Scientist: The surface this nanobody covers on its target, a DUF3850 domain-containing protein from Parvicella tangerina, is a patch of strands and loops bearing aromatic, aliphatic and acidic side chains. Numbering is sequential along each chain.

The target sequence: MAINKLILISTLVLLYSAYFTQNKSCRIECSSFREGRFVVNRGLENEIIIARSKLYQKDISEEGSELYKIIKVDSCDCYYEMILNSTNNSNSEEKFNEEILVGRIIRIEESYYVMRMSYKSNEDYYLDVEVHRIE

The starting nanobody: QVQLQESGGGLVQPGGSLRLSCAASGSVNSIAAMGWYRQVPGKERELVATINHLDRLTFADSARGRFTISRGNAKNTVYLQMNNLKPEDTAVYYCWSRDVGLGSRETWGQGTQVTVSS

The two are predicted to dock like this:
């Protein structure tokens, strides 16, 4: 009777471990970029400072700031879905606040990573940006 | 980088029509919206009309019903058809675009003058 409970528990642990192993396959490991401070176009007129936390990403530029809520991240921390939570940019007349913004880290270089930004509704329109850590 | 080139401005009589064109060049795959703003000297630049990557349109109240915005055959061209023009439509009209993604990535053309006078 005690042996049957031990076999069941061991089987569940083995199945659980195999499930996690089979479901975790990463071509690129992006976990070091999950949180922190980053910059796009450092020193240029269109410089953007990015502050990324577990639940939010704030983008700060000369024009103002936009706060995104991170609503999905894949198991490799390489794919993000975000929605616009608030903005203080007076130029924002478009209705992009209903769009899901997608960020894909598509390449990691020695001193920066490349993120492909698109809207989930139509990924044929995209921008690739070089993102550098500030630390 | 995106560059915008306007054309089609000019002088028209009240009640007349004018068609503005804007062509984008450079990294056009990143353009999520295009459109038109206008500015009267001494005033802030104001929205006229936009079209986004899903062909959704936005109009200022002053343009609604009189102006039409459309995309060309390529994703990088936008037209503003202005009908029943009034003297208060006199302004410099700027082509505008917004990129997908981070921050407020906007690009502006140099502007084209539209003058509505008798």
């Amino acid at each position: 009777m005690a042996i049957n409970k031990l076999i069941l528990i061991s089987t569940l642990v083995l199945l659980y471990s195999a499930y996690f192993t089979q479901n975790k396959s990463c071509r690129i490991e992006c976990s070091s970029f999950r949180e922190g401070r980053f910059v796009v176009n450092r020193g240029l007129e269109n410089e953007i400072i990015i502050a990324r936390s577990k639940l939010y990403q704030k983008d700060i530029s000369e024009e103002g700031s936009e706060l995104y809520k991170i609503i999905k991240v894949d198991s490799c921390d390489c794919y993000y879905e975000m929605i616009l939570n608030s903005t203080n940019n007076s130029n924002s007349e478009e209705k992009f606040n209903e769009e899901i913004l997608v960020g894909r880290i598509i390449r990691i270089e020695e001193s920066y990573y490349v993120m492909r930004m698109s809207y989930k509704s139509n990924e044929d329109y995209y921008l690739d940006v070089e993102v550098h850590r500030i630390e | 980088q995106v560059q915008l080139q306007e054309s089609g401005g000019g002088l028209v009589q009240p009640g007349g029509s004018l068609r503005l064109s804007c062509a984008a060049s450079g990294s056009v795959n990143s353009i999520a919206a295009m459109g038109w703003y206008r500015q009267v000297p001494g005033k802030e630049r104001e929205l006229v009309a936009t079209i986004n990557h899903l062909d959704r349109l936005t109009f200022a109240d002053s343009a609604r019903g009189r102006f039409t915005i459309s995309r060309g055959n390529a994703k990088n061209t936008v037209y503003l058809q202005m009908n029943n023009l009034k003297p208060e439509d006199t302004a410099v009209y700027y082509c505008w675009s917004r990129d997908v993604g981070l921050g407020s990535r906007e690009t502006w053309g140099q502007g084209t003058q539209v003058t509505v006078s008798s």

How are edits compared?

Colleague: Each candidate is made from the best design so far, the reference, and compared with it. The structures, and every verdict on binding, are computed rather than measured.

Scientist: What does Leu102Pro do in the binder's CDR3?

Colleague: Leu102 rests against the target's Met117 and Val129. The edit is computed to be unfavorable, so the reference stays. No reliable binding arrangement emerges; proline may remove useful hydrophobic contact or restrict the loop awkwardly in this sequence.

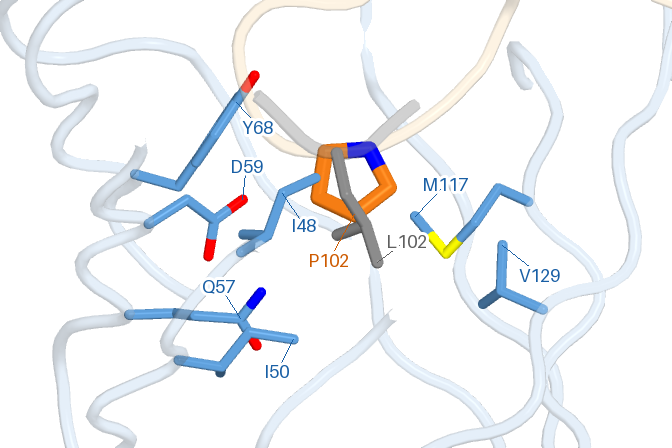
Binder edit Leu102Pro, with the old side chain gray, the new one orange, and target residues including Met117 and Val129 blue. Throughout, dashed lines are the polar contacts of just the one model drawn; the text goes by what most predictions agree on, which may be fewer bonds.

Scientist: And Leu54Ile, in CDR2?

Colleague: Leu54 lies against the target's Ser121. This candidate comes out ahead in the prediction and becomes the reference. Ile54 keeps that contact, while the binder's Arg98 gains one with target Glu93. Branching nearer the backbone may adjust how the binder sits, though the local contacts show no cause.

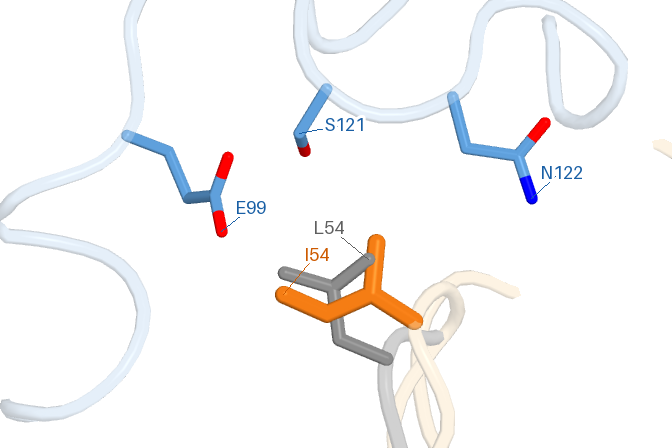
Binder edit Leu54Ile beside target Glu99, Ser121 and Asn122.

Scientist: What about Thr58Pro, also in CDR2?

Colleague: Thr58 only grazes the target's Lys95. The candidate underperforms badly in silico and is dropped. It cannot be placed on the target with confidence. With so little contact to lose, the likely problem is the backbone, where proline removes a hydrogen-bond donor and limits rotation.

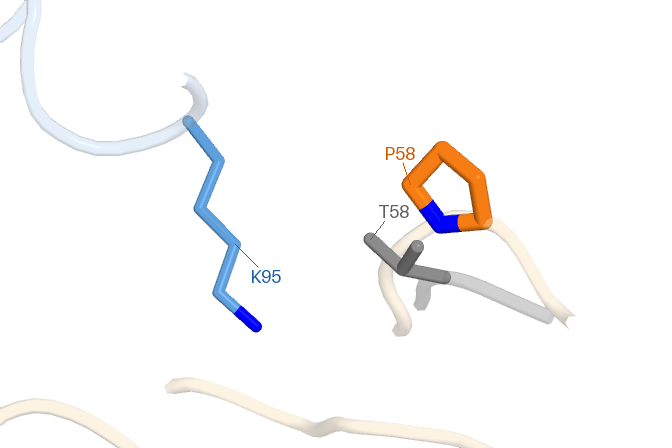
Binder edit Thr58Pro near target Lys95, with the variant overlaid on the earlier pose.

Scientist: How does Leu102Phe fare?

Colleague: In the current reference, Leu102 contacts target Asp59 and Met117. Predicted binding is about the same, so leucine stays. Phe102 meets target Ile48 and Asp59, apparently trading one hydrophobic partner for another without profit.

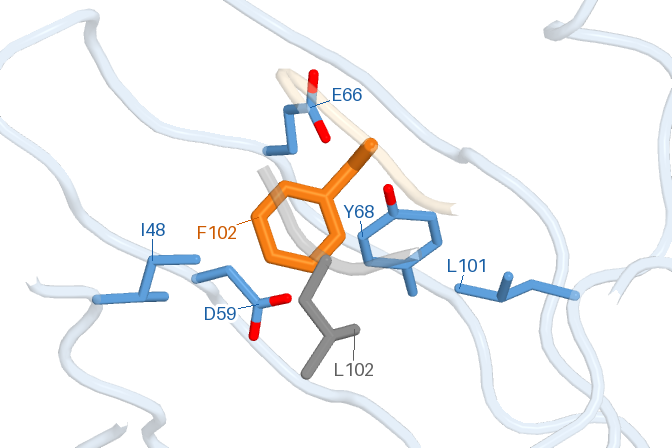
Binder edit Leu102Phe near target Ile48 and Asp59, with the old binder overlaid on the new pose.

Scientist: What happens with Ile31Met, in CDR1?

Colleague: Ile31 brushes the target's Tyr125. The edit is computed to be favorable and is carried forward. Met31 touches that tyrosine just as lightly. Elsewhere, binder Leu102 gains contact with target Ile48, and binder Trp96 loses contact with target Glu93. These changes offer no clear explanation; the benefit may be indirect.

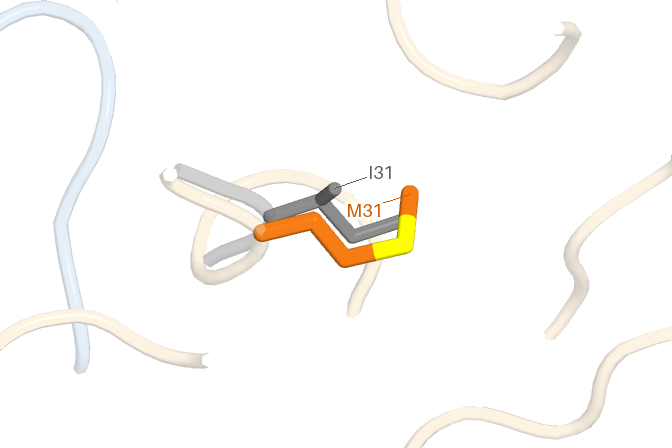
Binder edit Ile31Met, with no target residue close enough to be drawn.

Scientist: And Leu102Ile?

Colleague: Leu102 now leans on target Ile48. The candidate comes out level in the prediction, leaving the reference unchanged. Ile102 reaches the target's Ile48, Ile50, Asp59 and Met117, so touching more of this patch does not by itself improve a design.

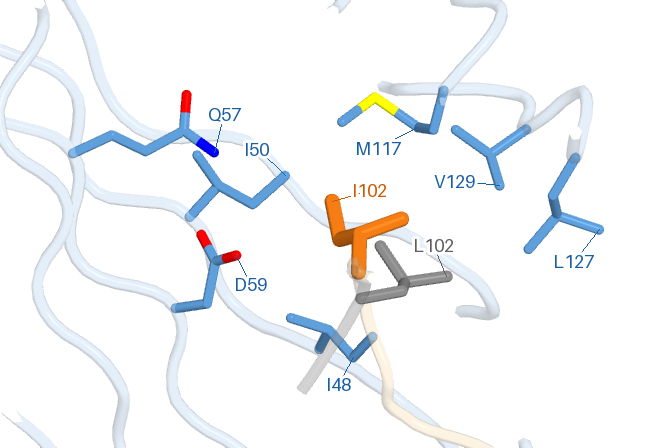
Binder edit Leu102Ile among target Ile48, Ile50, Asp59 and Met117.

Scientist: What about Leu102Pro together with Gly103Leu?

Colleague: Leu102 contacts target Ile48, and its CDR3 neighbor Gly103 skims target Ile48, Glu66 and Asn89. The pair outperforms the reference in silico, and both edits are kept. Pro102 sits against the target's Asp59, Tyr68 and Leu101. Leu103 nestles among target Ile48, Asp59, Ile60, Ser61, Gly64, Ser65, Glu66 and Asn89, and its backbone hydrogen-bonds to Glu66. Leucine plausibly fills space that glycine leaves empty, while proline may shape the loop around it. Proline alone is unfavorable in the starting design, which suggests context matters, but neither edit is isolated here.

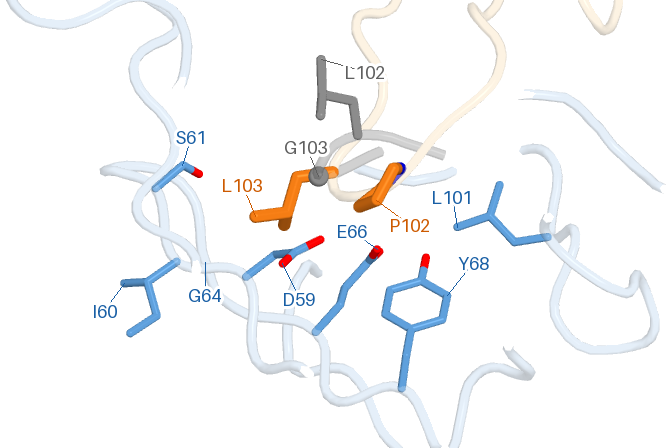
Binder edits Leu102Pro and Gly103Leu with target Asp59, Ser61, Glu66, Tyr68 and Leu101.

Scientist: What does Trp96Tyr do, at the base of CDR3?

Colleague: Trp96 lies against target Glu94. The candidate is predicted to bind much more weakly and is set aside. Tyr96 finds no lasting contact, and the binder shifts: its Ala32 and His53 lose target Phe96, and His53 also loses Asn122. The larger tryptophan ring probably helps seat the neighboring loops.

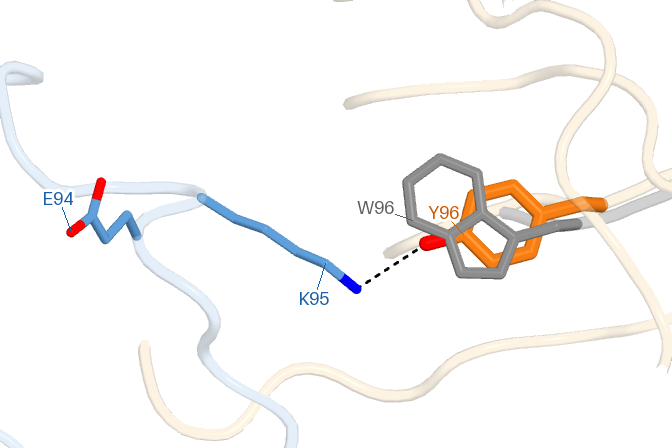
Binder edit Trp96Tyr beside target Glu94 and Lys95.

Scientist: And Leu103Tyr with Glu106Asn, both in CDR3?

Colleague: Leu103 occupies its niche between target Ile48 and Glu66, while Glu106 lightly touches target Asn91, Ser92 and Glu93. This candidate comes out behind in the prediction and is not kept. Tyr103 contacts target Val40, Ile48, Ile50, Met117 and Val129, and hydrogen-bonds to Gln57 and Asp59; Asn106 just brushes Glu93. Binder Arg98 gains a salt bridge to target Glu93, and binder Val100 reaches Tyr126. However, the backbone bond to target Glu66 goes, as does Pro102's contact with Asp59. Those losses may outweigh the gains, though either edit could be responsible.

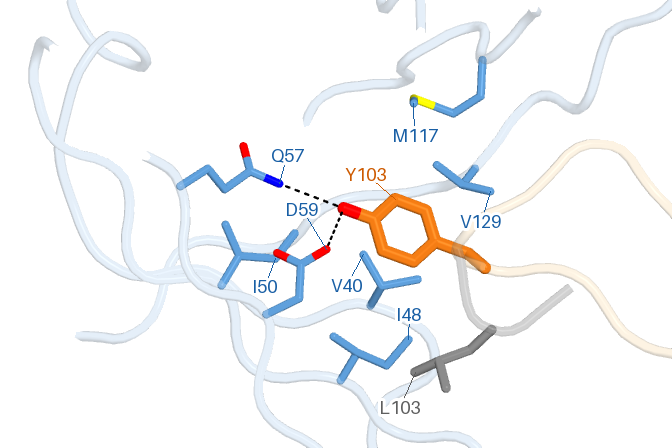
Binder edit Leu103Tyr near target Ile48, Gln57 and Asp59, with the old binder overlaid on the new pose.

Scientist: How about Pro102Ser with Glu106Asp?

Colleague: Pro102 contacts target Asp59, Tyr68 and Leu101, and Glu106 sits at the fringe near target Ser92. The pair is computed to be roughly neutral, so the reference holds. Ser102 hydrogen-bonds to target Asp59 and Glu66 and still meets Tyr68. Asp106 has no steady partner, while binder Tyr37 gains a hydrogen bond to target Glu93. New polar bonds may offset whatever proline provides.

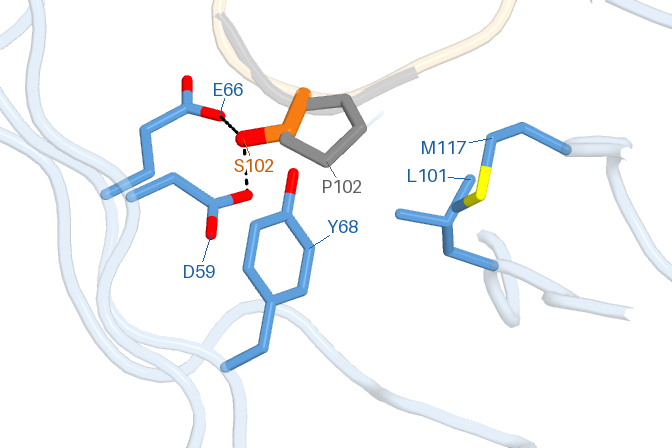
Binder edit Pro102Ser with target Asp59, Glu66 and Tyr68.

Scientist: What happens with Gly101Asn?

Colleague: The backbone of this CDR3 glycine hydrogen-bonds to target Tyr119. The edit is computed to be strongly unfavorable, and glycine stays. The model settles on no dependable complex. The loop may need a backbone shape that glycine adopts easily, or lack room for a side chain.

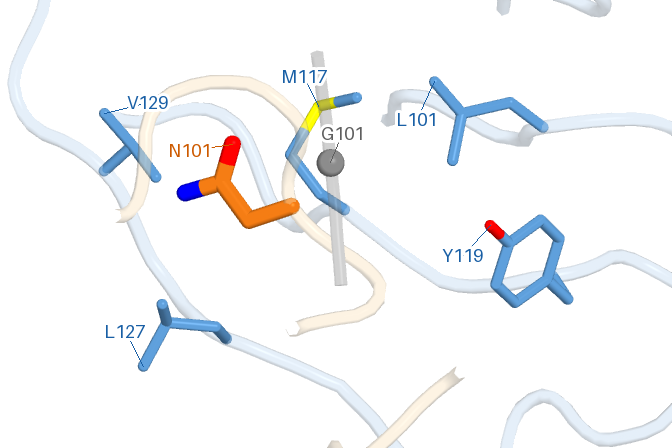
Binder edit Gly101Asn near target Met117, Tyr119 and Leu127.

Scientist: And Arg98Ile with Leu103Ile?

Colleague: In CDR3, Arg98 hydrogen-bonds to target Ser92 and the Glu94 backbone, and lies against Phe96. Leu103 fills the niche beside target Glu66. The candidate falls far behind in the prediction and is discarded. The binder sits differently, with Ile98 on target Tyr125 and Ile103 on Asn91. Isoleucine cannot replace arginine's side-chain hydrogen bonds, a plausible cause, although the two edits are not separated.

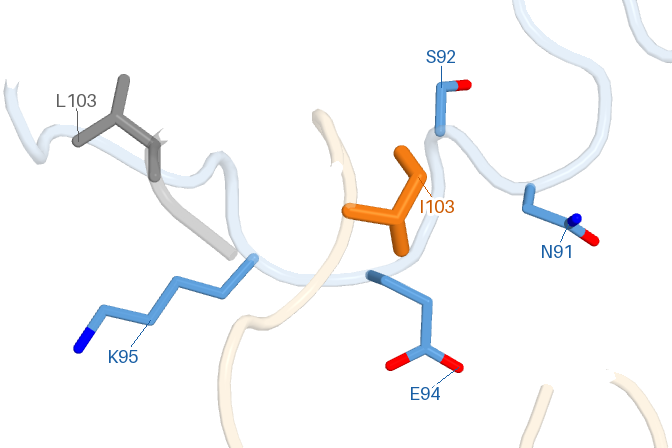
Binder edit Leu103Ile near target Asn91 and Ser92, with the old binder overlaid on the new pose.

Scientist: What about Arg98Trp alone?

Colleague: That replaces the same links to target Ser92, Glu94 and Phe96. Binding is predicted to be far weaker, so arginine remains. Trp98 lies against target Tyr119 and Tyr125 in a shifted complex. Binder His53 loses its packing with target Phe96 and Glu99, and framework Lys75 loses its hydrogen bond to the target's Asp124 backbone. Aromatic bulk seems a poor substitute for arginine's long polar reach.

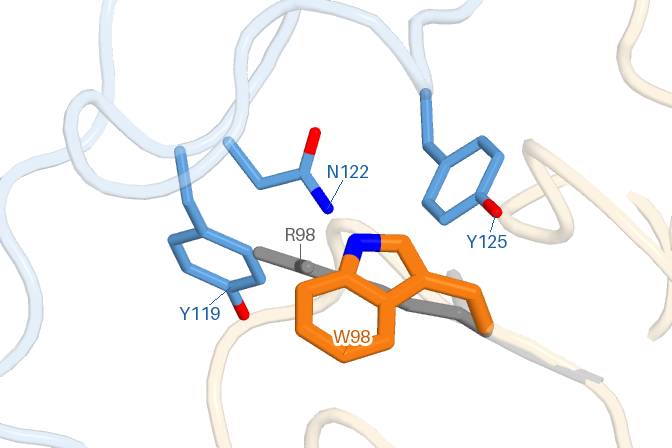
Binder edit Arg98Trp near target Tyr119 and Tyr125, with the old binder overlaid on the new pose.

Scientist: What if Ile54Leu and Pro102Leu restore those starting residues?

Colleague: Ile54 touches target Ser121, and Pro102 touches target Asp59, Tyr68 and Leu101. The candidate greatly underperforms in silico, so neither reversal is kept. There is no trustworthy placement to inspect. Leucine at 102 may fit poorly beside Leu103, but losing the earlier gain at 54 could also contribute.

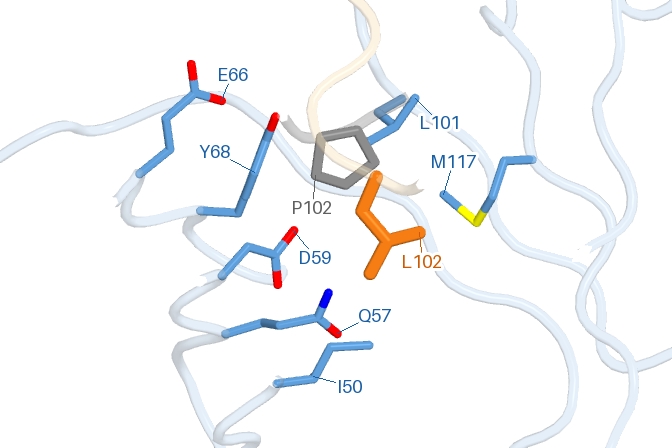
Binder edit Pro102Leu with target Asp59, Tyr68 and Leu101.

Scientist: How does His53Arg with Trp96Lys fare?

Colleague: His53, in CDR2, sits among target Phe96, Tyr119 and Tyr125, hydrogen-bonding to Glu99, Ser121 and, through its backbone, Asn122. Trp96 rests on target Glu94. The pair is computed to be highly unfavorable and is rejected. The binder docks differently: Arg53 forms a salt bridge with target Glu66, bonds to the Ser65 backbone and touches Thr87, while Lys96 has no stable partner. Added positive charge apparently cannot replace the fit of the rings, though each edit's share is unknown.

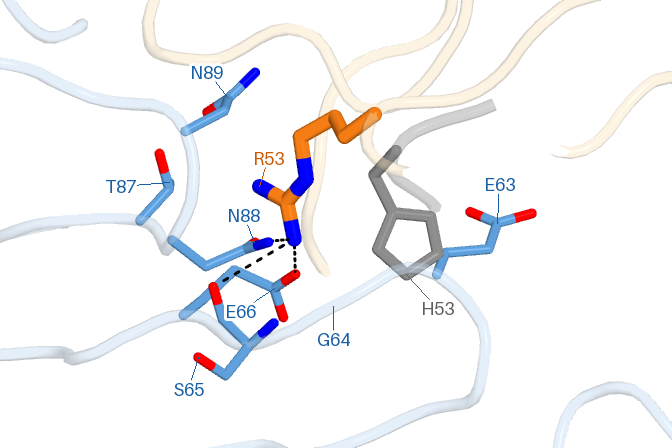
Binder edit His53Arg near target Ser65, Glu66 and Thr87, with the old binder overlaid on the new pose.

Scientist: And Arg98Ala?

Colleague: Arg98 spans target Ser92, Glu94 and Phe96. This candidate comes out far behind in the prediction, and the reference stands. No convincing complex forms in the model, probably because alanine can neither reach that loop nor supply the side-chain hydrogen bonds.

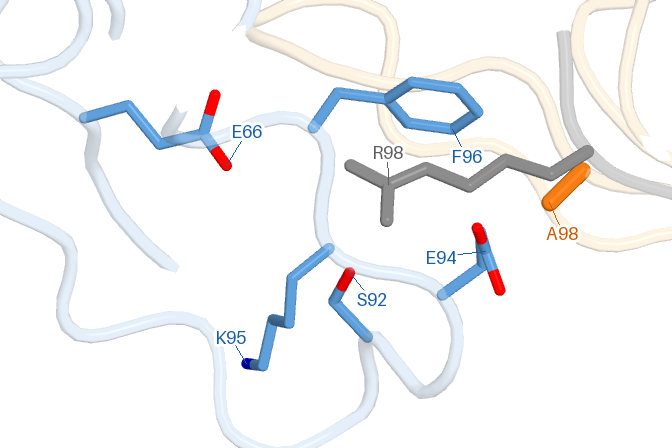
Binder edit Arg98Ala near target Ser92, Glu94 and Phe96, with the variant overlaid on the earlier pose.

Scientist: Which design is best overall?

Colleague: The one carrying Ile31Met, Leu54Ile, Leu102Pro and Gly103Leu. It is predicted to bind far more tightly than the start, with a confidently modelled interface.

Its sequence: QVQLQESGGGLVQPGGSLRLSCAASGSVNSMAAMGWYRQVPGKERELVATINHIDRLTFADSARGRFTISRGNAKNTVYLQMNNLKPEDTAVYYCWSRDVGPLSRETWGQGTQVTVSS

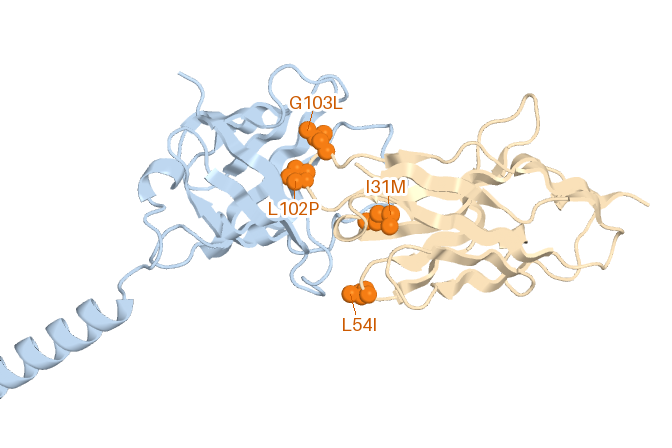
The final complex, with the target pale blue, the binder pale orange, and side chains that differ from the start as orange spheres.

Scientist: So what does this target want from a binder?

Colleague: The predictions favor a compact, hydrogen-bonding histidine at binder position 53 among the target's aromatic rings, with a broad tryptophan at 96 and a long, polar arginine at 98 against the target loop from Ser92 to Phe96. At the CDR3 tip, they favor glycine at 101, bonded to target Tyr119, followed by proline and a leucine that fills the niche beside target Glu66. Position 102 accepts several side chains, apparently depending on its neighbors. Isoleucine at 54 and methionine at 31 help for less obvious reasons.

They disfavor proline at 58, asparagine at 101, tyrosine at 96 and hydrophobic replacements at 98, along with the paired edits that replace His53 or Leu103. New contacts seem to count for little when they come at the expense of these anchors.